A binder to this site on translation initiation factor 5A from Methanoculleus marisnigri faces a mixed surface. Hydrophobic side chains lie exposed on a set of strands and an adjoining loop, among charged and polar groups that are costly to strip of water unless they find new partners. Here a ranked series of nanobody variants is set against that surface. The structures and binding effects described, however reasonable, are all computed rather than measured.

The target sequence is: MKEQTEVGKLKEGRYVVVEDEPCRIVSIATSKPGKHGAAKSRIDCIGIFDGVKRSIVQPVSAKTYVPIVERKMAQVISIAGTTVQLMDVKDFDMFELNVTEEQVAGLEPGKEIPYISSLGKKKLE

The starting nanobody is: QLQLVESGGGLVQAGGSMRLSCAASRNIIDVPEGWHRQAPGKQRELVAKIHGTDPKYADSVKGRFTISRDNTKNTVYLQMNSLKVEDTAVYYCAAFDSEIQKPYWGQGTQVTVSS

Structure prediction before any mutation:
Amino acid sequence: MKEQTEVGKLKEGRYVVVEDEPCRIVSIATSKPGKHGAAKSRIDCIGIFDGVKRSIVQPVSAKTYVPIVERKMAQVISIAGTTVQLMDVKDFDMFELNVTEEQVAGLEPGKEIPYISSLGKKKLE
Amino acid sequence: QLQLVESGGGLVQAGGSMRLSCAASRNIIDVPEGWHRQAPGKQRELVAKIHGTDPKYADSVKGRFTISRDNTKNTVYLQMNSLKVEDTAVYYCAAFDSEIQKPYWGQGTQVTVSS
Repeated sequence: MKEQTEVGKLKEGRYVVVEDEPCRIVSIATSKPGKHGAAKSRIDCIGIFDGVKRSIVQPVSAKTYVPIVERKMAQVISIAGTTVQLMDVKDFDMFELNVTEEQVAGLEPGKEIPYISSLGKKKLE
Repeated sequence: QLQLVESGGGLVQAGGSMRLSCAASRNIIDVPEGWHRQAPGKQRELVAKIHGTDPKYADSVKGRFTISRDNTKNTVYLQMNSLKVEDTAVYYCAAFDSEIQKPYWGQGTQVTVSS
């Protein structure tokens, strides 16, 4: 569900795993301290599922991970308050999401909706 | 468009066997198909699914239930052996309809396992 790479191969607008969260990279700034220092990158990113800003500073040769991010469709099976039971339309995987009142207001059983899946986490798009 | 008709449910004693059938109104080869169940007061759960020749089972039914398909009849079966009281539920079949990109559900069939 994730692939190993080097920090120096990361690109803005792509993804990185930070603190076990799949994150979208907002910016990368690379610098080389002195003639003898290894190049280092500051990577600013936002968690896909938690919305939390994170920053890491590491050498460009350091090991890191890129998550697999999937965009999928699910059918709404039932709604109880703001808890929505869903089934993936292709593999029939069943799961529940706790959503906002605004999100649930647009849902009804039988409706098909897009969701994002990465590293065992899911949310509505 | 797609219609699914379940049959084969009923009352059975614990330790017994039962075979459920899900007949489709048209050819649904090469699409995901599955059996789900819902006991009173519980959420619907996956029991078994099949896509092509690759069956998958819930842990609670592994070794006791078998999903299979007869392509000539457009029918999916669930063979249930060594039935337990906790297998009591309404069983639903579902199949992906590739023409409309939606899963379709059958009406459900009651399975009651008495001790």

Numbering runs sequentially along each chain and follows no antibody scheme. Edits are always in the binder, and each variant is compared with the template, the best design so far. At the start, the binder's framework already supplies much of the interface: W105 lies against target I77 and M87 and hydrogen-bonds to Q75, while binder Q43 and the backbone of R44 bond to target E96 and Q85, respectively.

The first variant changes P to L at position 32 in CDR1, and Q to L at 101 and P to V at 103 in CDR3. P32 rests on target K90 and F92, Q101 grazes target E112, and P103 covers target Q75, M87, V89 and F92. The result is a predicted gain, and this becomes the template. L32 adds contact with target D91, while V103 keeps the packing and makes backbone hydrogen bonds to target Q75 and E112. Replacing proline frees a backbone NH, a plausible benefit, although no edit is isolated.

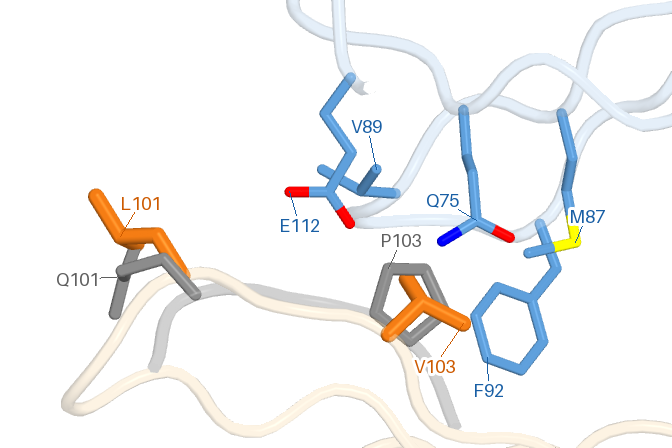
P to V at 103 and Q to L at 101 near target Q75, M87 and E112, with old side chains gray, new ones orange and target residues blue. Dashes in these pictures mark polar contacts in a single prediction; the text follows the consensus of the predictions, so the two can differ.

Next, K to N at position 49 in CDR2 accompanies L to M at 101 and K to Q at 102. K49 bonds to the backbone of target D91 and leans on F92, and the other two only brush target E112. A large predicted loss follows. No reliable bound arrangement emerges, so a broken bond to D91 is only a possible cause.

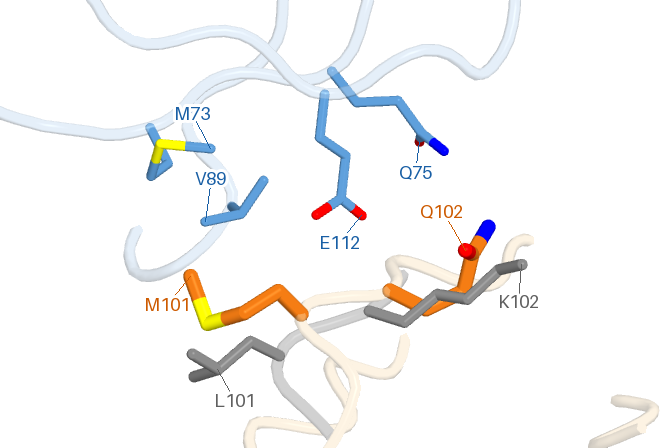
L to M at 101 and K to Q at 102 beside target M73, Q75, V89 and E112.

Another variant combines G to M at position 34, K to Y at 49 and K to R at 102. G34 lightly touches target F92, K49 holds the target's D91 backbone, and K102 skims target E112. It is expected to be a much weaker binder. Its placement is uncertain, though added bulk near F92 could obstruct the fit.

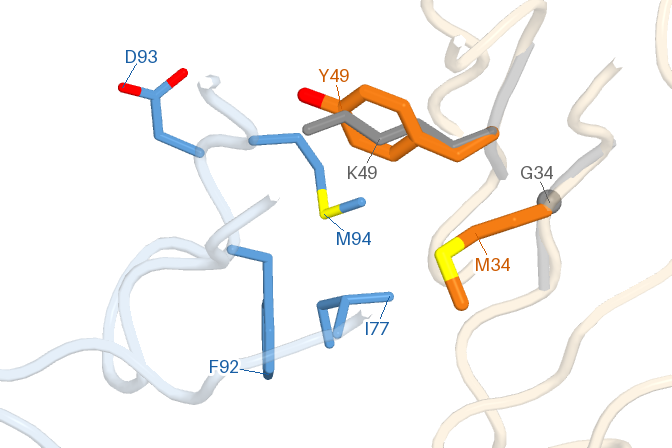
K to Y at 49 and G to M at 34 near target F92, D93 and M94, with the old binder overlaid on the new pose.

A to K at position 94 is paired with L to Y at 101. Binder A94 sits against target F92, whereas L101 hardly reaches target E112. The predicted loss is large. There are no dependable contacts to inspect, but a long, charged lysine may fit poorly in alanine's space.

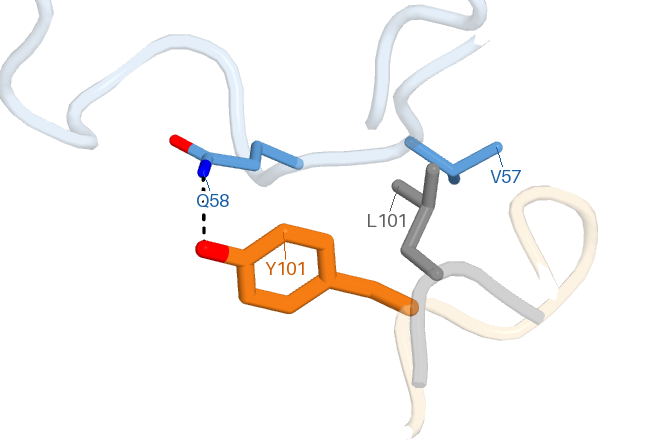
L to Y at 101 near target V57 and Q58, with the old binder overlaid on the new pose.

A single edit, L to E at position 32, replaces a side chain lying on target K90, D91 and F92. Predicted binding is essentially unchanged, and the template stays. Glutamate touches the same residues, which suggests that this partly charged edge does not require a hydrophobic partner.

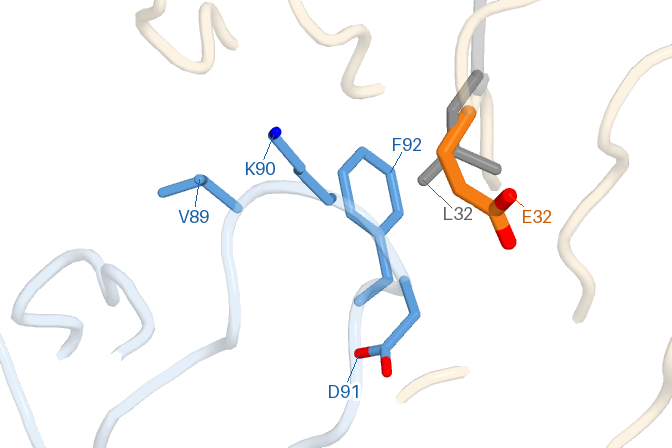
L to E at 32 beside target K90, D91 and F92.

The opposite charge, L to K at position 32, is tried against that same patch. The prediction is again about level. Lysine only grazes target K90 and F92, but binder Q43 gains a hydrogen bond to target Q85, and binder H51 one to the target's K90 backbone, perhaps compensating.

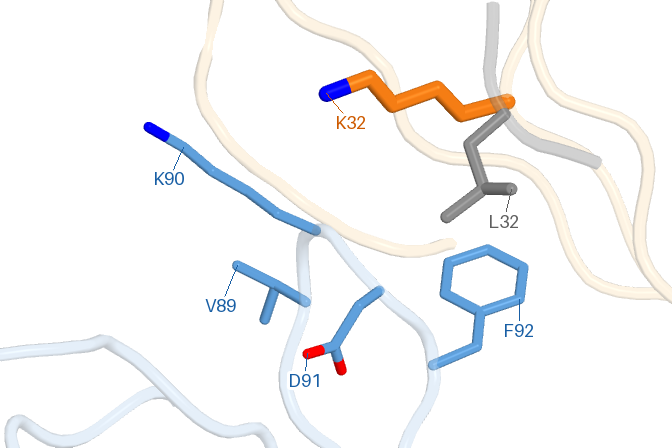
L to K at 32 beside target K90, D91 and F92.

L to V at position 32 then comes with F to E at 96 and L to N at 101. Binder F96, in CDR3, covers target V89, K90 and F92, sharing the last two with L32, while L101 is peripheral. This variant is expected to bind far more weakly. It has no well-defined pose; placing a carboxylate against nonpolar groups may contribute.

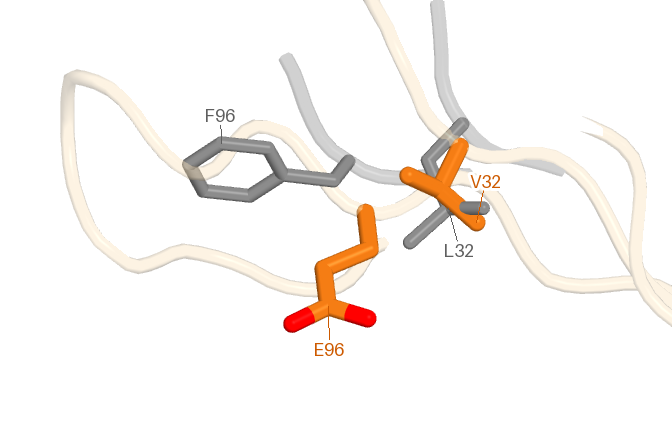
L to V at 32 and F to E at 96, with the old binder overlaid on the new pose and no target residue near enough to draw.

E to M at position 33 alters a CDR1 residue in marginal contact with target F92. It brings a predicted gain and is carried forward. Methionine is just as marginal, but binder K102 now forms a salt bridge with target E112. The benefit may be indirect, since the local contacts do not explain it.

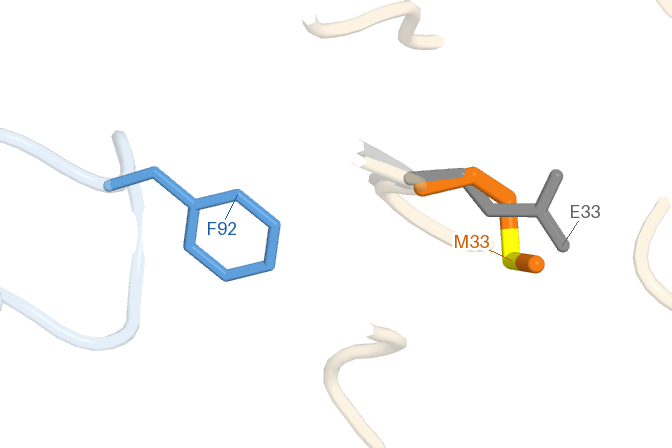
E to M at 33 beside target F92.

On this template, G to M at position 34 joins F to I at 96 and K to R at 102. G34 borders target F92, F96 covers the target's V89, K90 and F92, and K102 makes the new salt bridge. The outcome is a large predicted loss, with no trustworthy pose. Both variants bearing M34 fare this way, hinting at crowding without proving it.

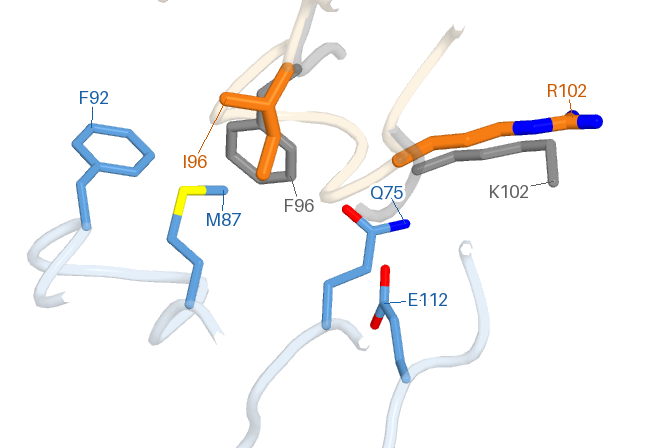
F to I at 96 and K to R at 102 near target M87, F92 and E112, with the old binder overlaid on the new pose.

A to F at position 94, with K to R at 102, changes residues that meet target F92 and E112, respectively. A much weaker binder is expected. The complex cannot be modelled with confidence, but as with lysine, there may be too little room at 94.

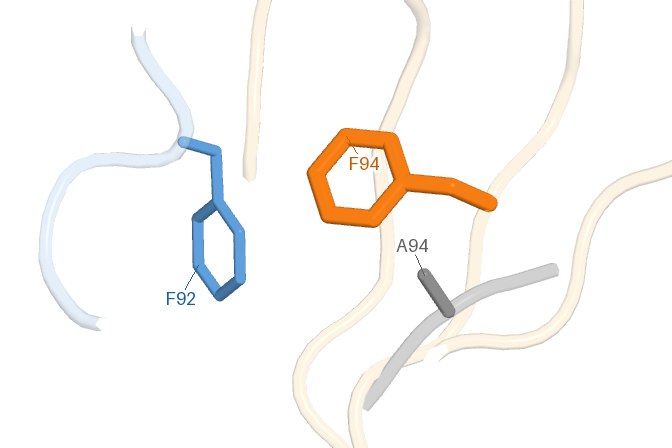
A to F at 94 beside target F92.

S to L at position 98 changes a CDR3 residue with no lasting target contact. This edit alone gives a large predicted loss. No settled pose is available to explain it, though leucine might disturb the loop as currently composed.

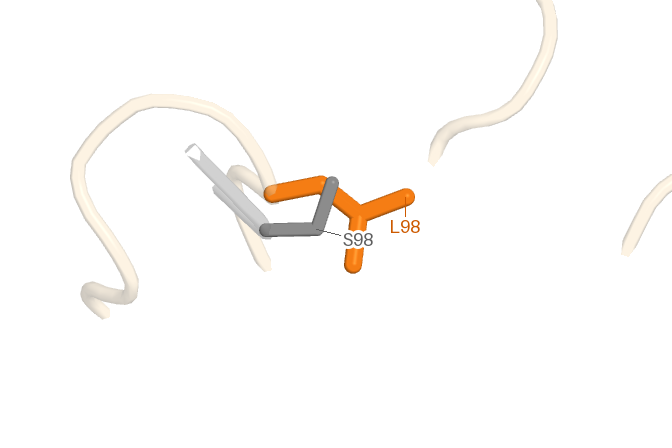
S to L at 98, with no target residue near enough to draw.

F to R at position 96 removes the ring lying on target V89, K90 and F92. The variant is expected to be a weaker binder. Arginine bonds to the K90 backbone and still touches K90 and F92, but the V89 contact and binder K102's salt bridge disappear, apparently outweighing the new bond.

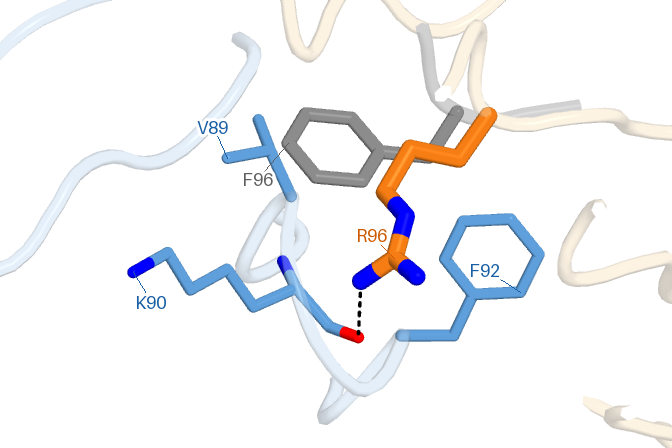
F to R at 96 beside target V89, K90 and F92.

The same ring is replaced in F to M at position 96, together with E to G at 99 and K to R at 102. E99 has no steady partner, while K102 pairs with target E112. A loss is predicted. Methionine retains the ring's partners, but R102 scarcely reaches E112, and binder R44 and W105 leave target I77. These lapses, or a loop loosened by glycine, could be responsible.

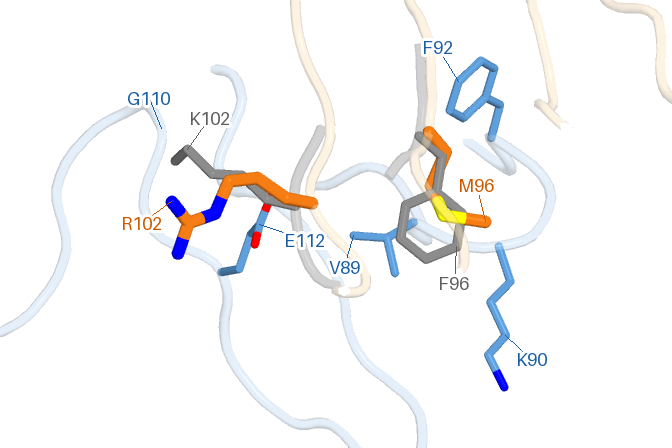
F to M at 96 and K to R at 102 near target V89, K90, F92 and E112.

F to V at position 96 and L to T at 101 shrink both that ring and a side chain that skims target K90 and E112. Together they give a predicted loss. T101 meets target M73 and V89, but V96 keeps only V89, and binder K102 loses its salt bridge. Thinner coverage of target F92 may be part of the cost.

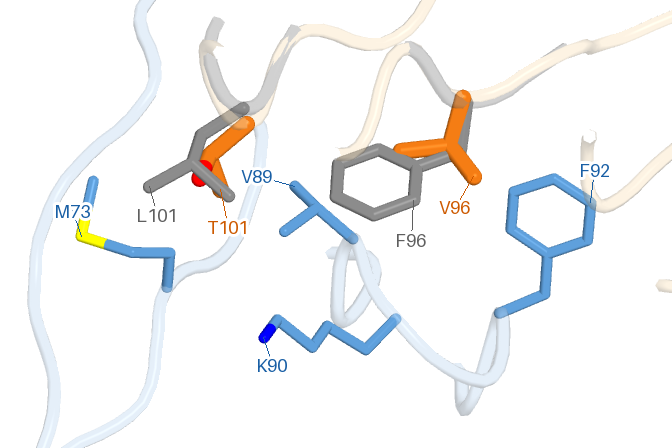
F to V at 96 and L to T at 101 near target M73, V89, K90 and F92.

F to S at position 96 is combined with S to L at 98, exchanging the ring over target V89, K90 and F92 and a serine without steady contacts. This variant is expected to be a stronger binder and becomes the template. S96 bonds to the target's V89 backbone and touches F92, L98 rests on target K90, and binder L101 settles onto target M73, V89 and K90. Because L98 alone is unfavorable, the small serine probably lets the loop rearrange so that both leucines reach the surface.

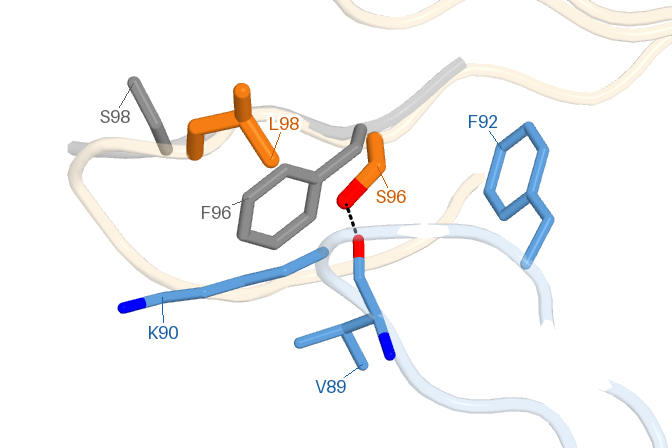
F to S at 96 and S to L at 98 beside target V89, K90 and F92.

The next edits are L to I at position 32, A to I at 94 and K to R at 102. L32 contacts target D91 and F92, A94 target F92, and K102 target E112. A large loss is predicted. I94 reaches target M87 as well as F92, and R102 keeps the salt bridge, but binder H36 leaves F92 and binder R44 loses its backbone bond to target Q85. Bulk at 94 may displace the framework, consistent with the other enlargements there.

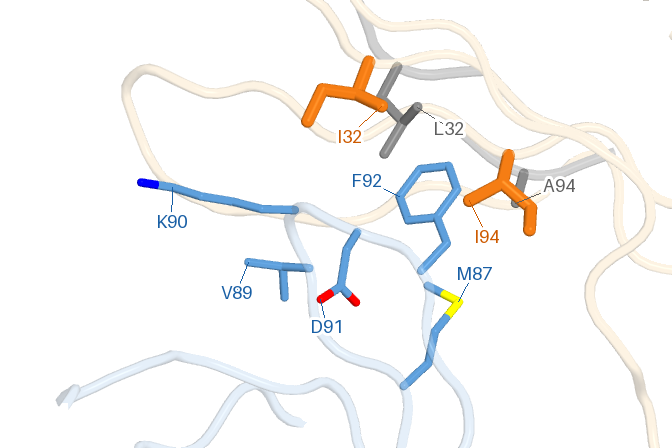
L to I at 32 and A to I at 94 near target M87, K90, D91 and F92.

V to Y at position 103 enlarges a residue set among target Q75, M87, V89 and F92, with backbone bonds to Q75 and E112. The expected result is a far weaker binder. No credible pose remains, and the ring probably exceeds a space that accommodates valine or proline.

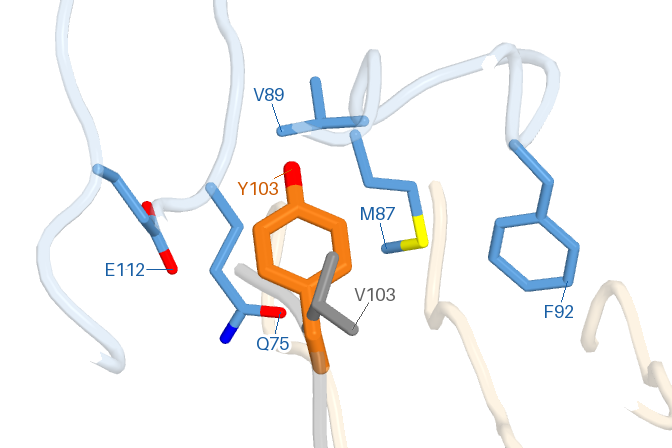
V to Y at 103 among target Q75, M87, V89, F92 and E112.

K to H at position 49 and K to R at 102 replace the lysines that engage target D91 and F92, and target E112, respectively. There is no appreciable predicted change, and the template is retained. Histidine preserves the D91 backbone bond and the F92 contact, and arginine the salt bridge, suggesting that these interactions matter more than lysine itself.

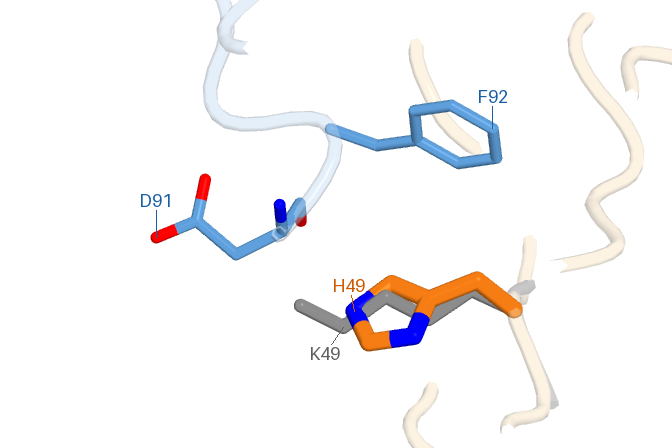
K to H at 49 beside target D91 and F92.

Y to V at position 57 in CDR2 accompanies S to R at 96 and L to R at 98. Y57 has no steady target contact, S96 bonds to the target's V89 backbone, and L98 lies on target K90. The combination is a predicted loss. R96 touches target V89, K90 and F92 without serine's bond, and R98 finds no stable partner. Added positive charge near K90 may also be unfavorable.

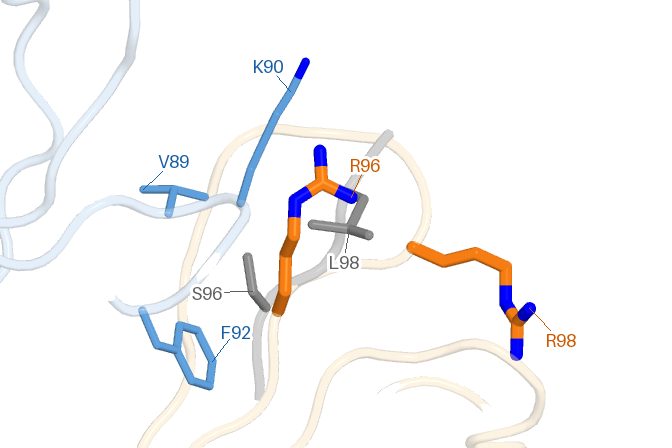
S to R at 96 and L to R at 98 near target V89, K90 and F92.

The best design overall therefore carries L32, M33, S96, L98, L101 and V103. It is expected to be a much stronger binder than the start, and its interface is modelled with confidence.

Its sequence is: QLQLVESGGGLVQAGGSMRLSCAASRNIIDVLMGWHRQAPGKQRELVAKIHGTDPKYADSVKGRFTISRDNTKNTVYLQMNSLKVEDTAVYYCAASDLEILKVYWGQGTQVTVSS

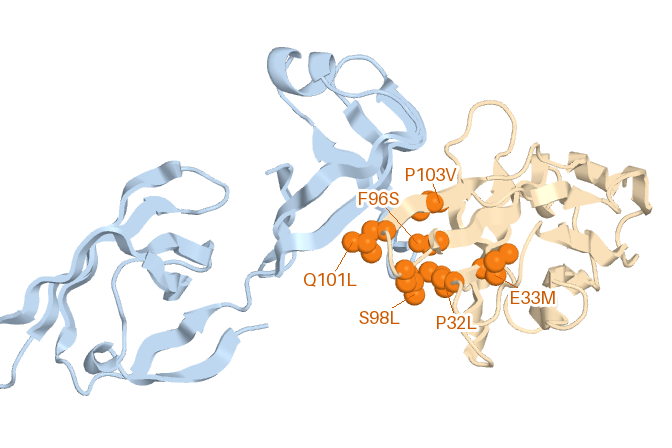
The whole final complex, with the target pale blue, the binder pale orange and side chains that differ from the start as orange spheres.

The predictions favor a binder that covers the target's M87, V89 and F92 while hydrogen-bonding around them. On the binder, this means a compact hydrophobic residue with a free backbone NH at 103, alanine at 94, and the framework contacts of H36, Q43, R44, L46 and W105. Lysine or histidine at 49 can bond to the target's D91 backbone, and lysine or arginine at 102 can pair with target E112. Serine at 96 and leucine at 98 are favored as a pair, with leucine at 101 packing alongside. Methionine is preferred to glutamate at 33, while position 32 tolerates either charge. The predictions disfavor tyrosine at 103, charged residues at 96, and leucine at 98 while phenylalanine occupies 96. They also argue against bulk at 34 and 94, although those edits are seen only in combination with others.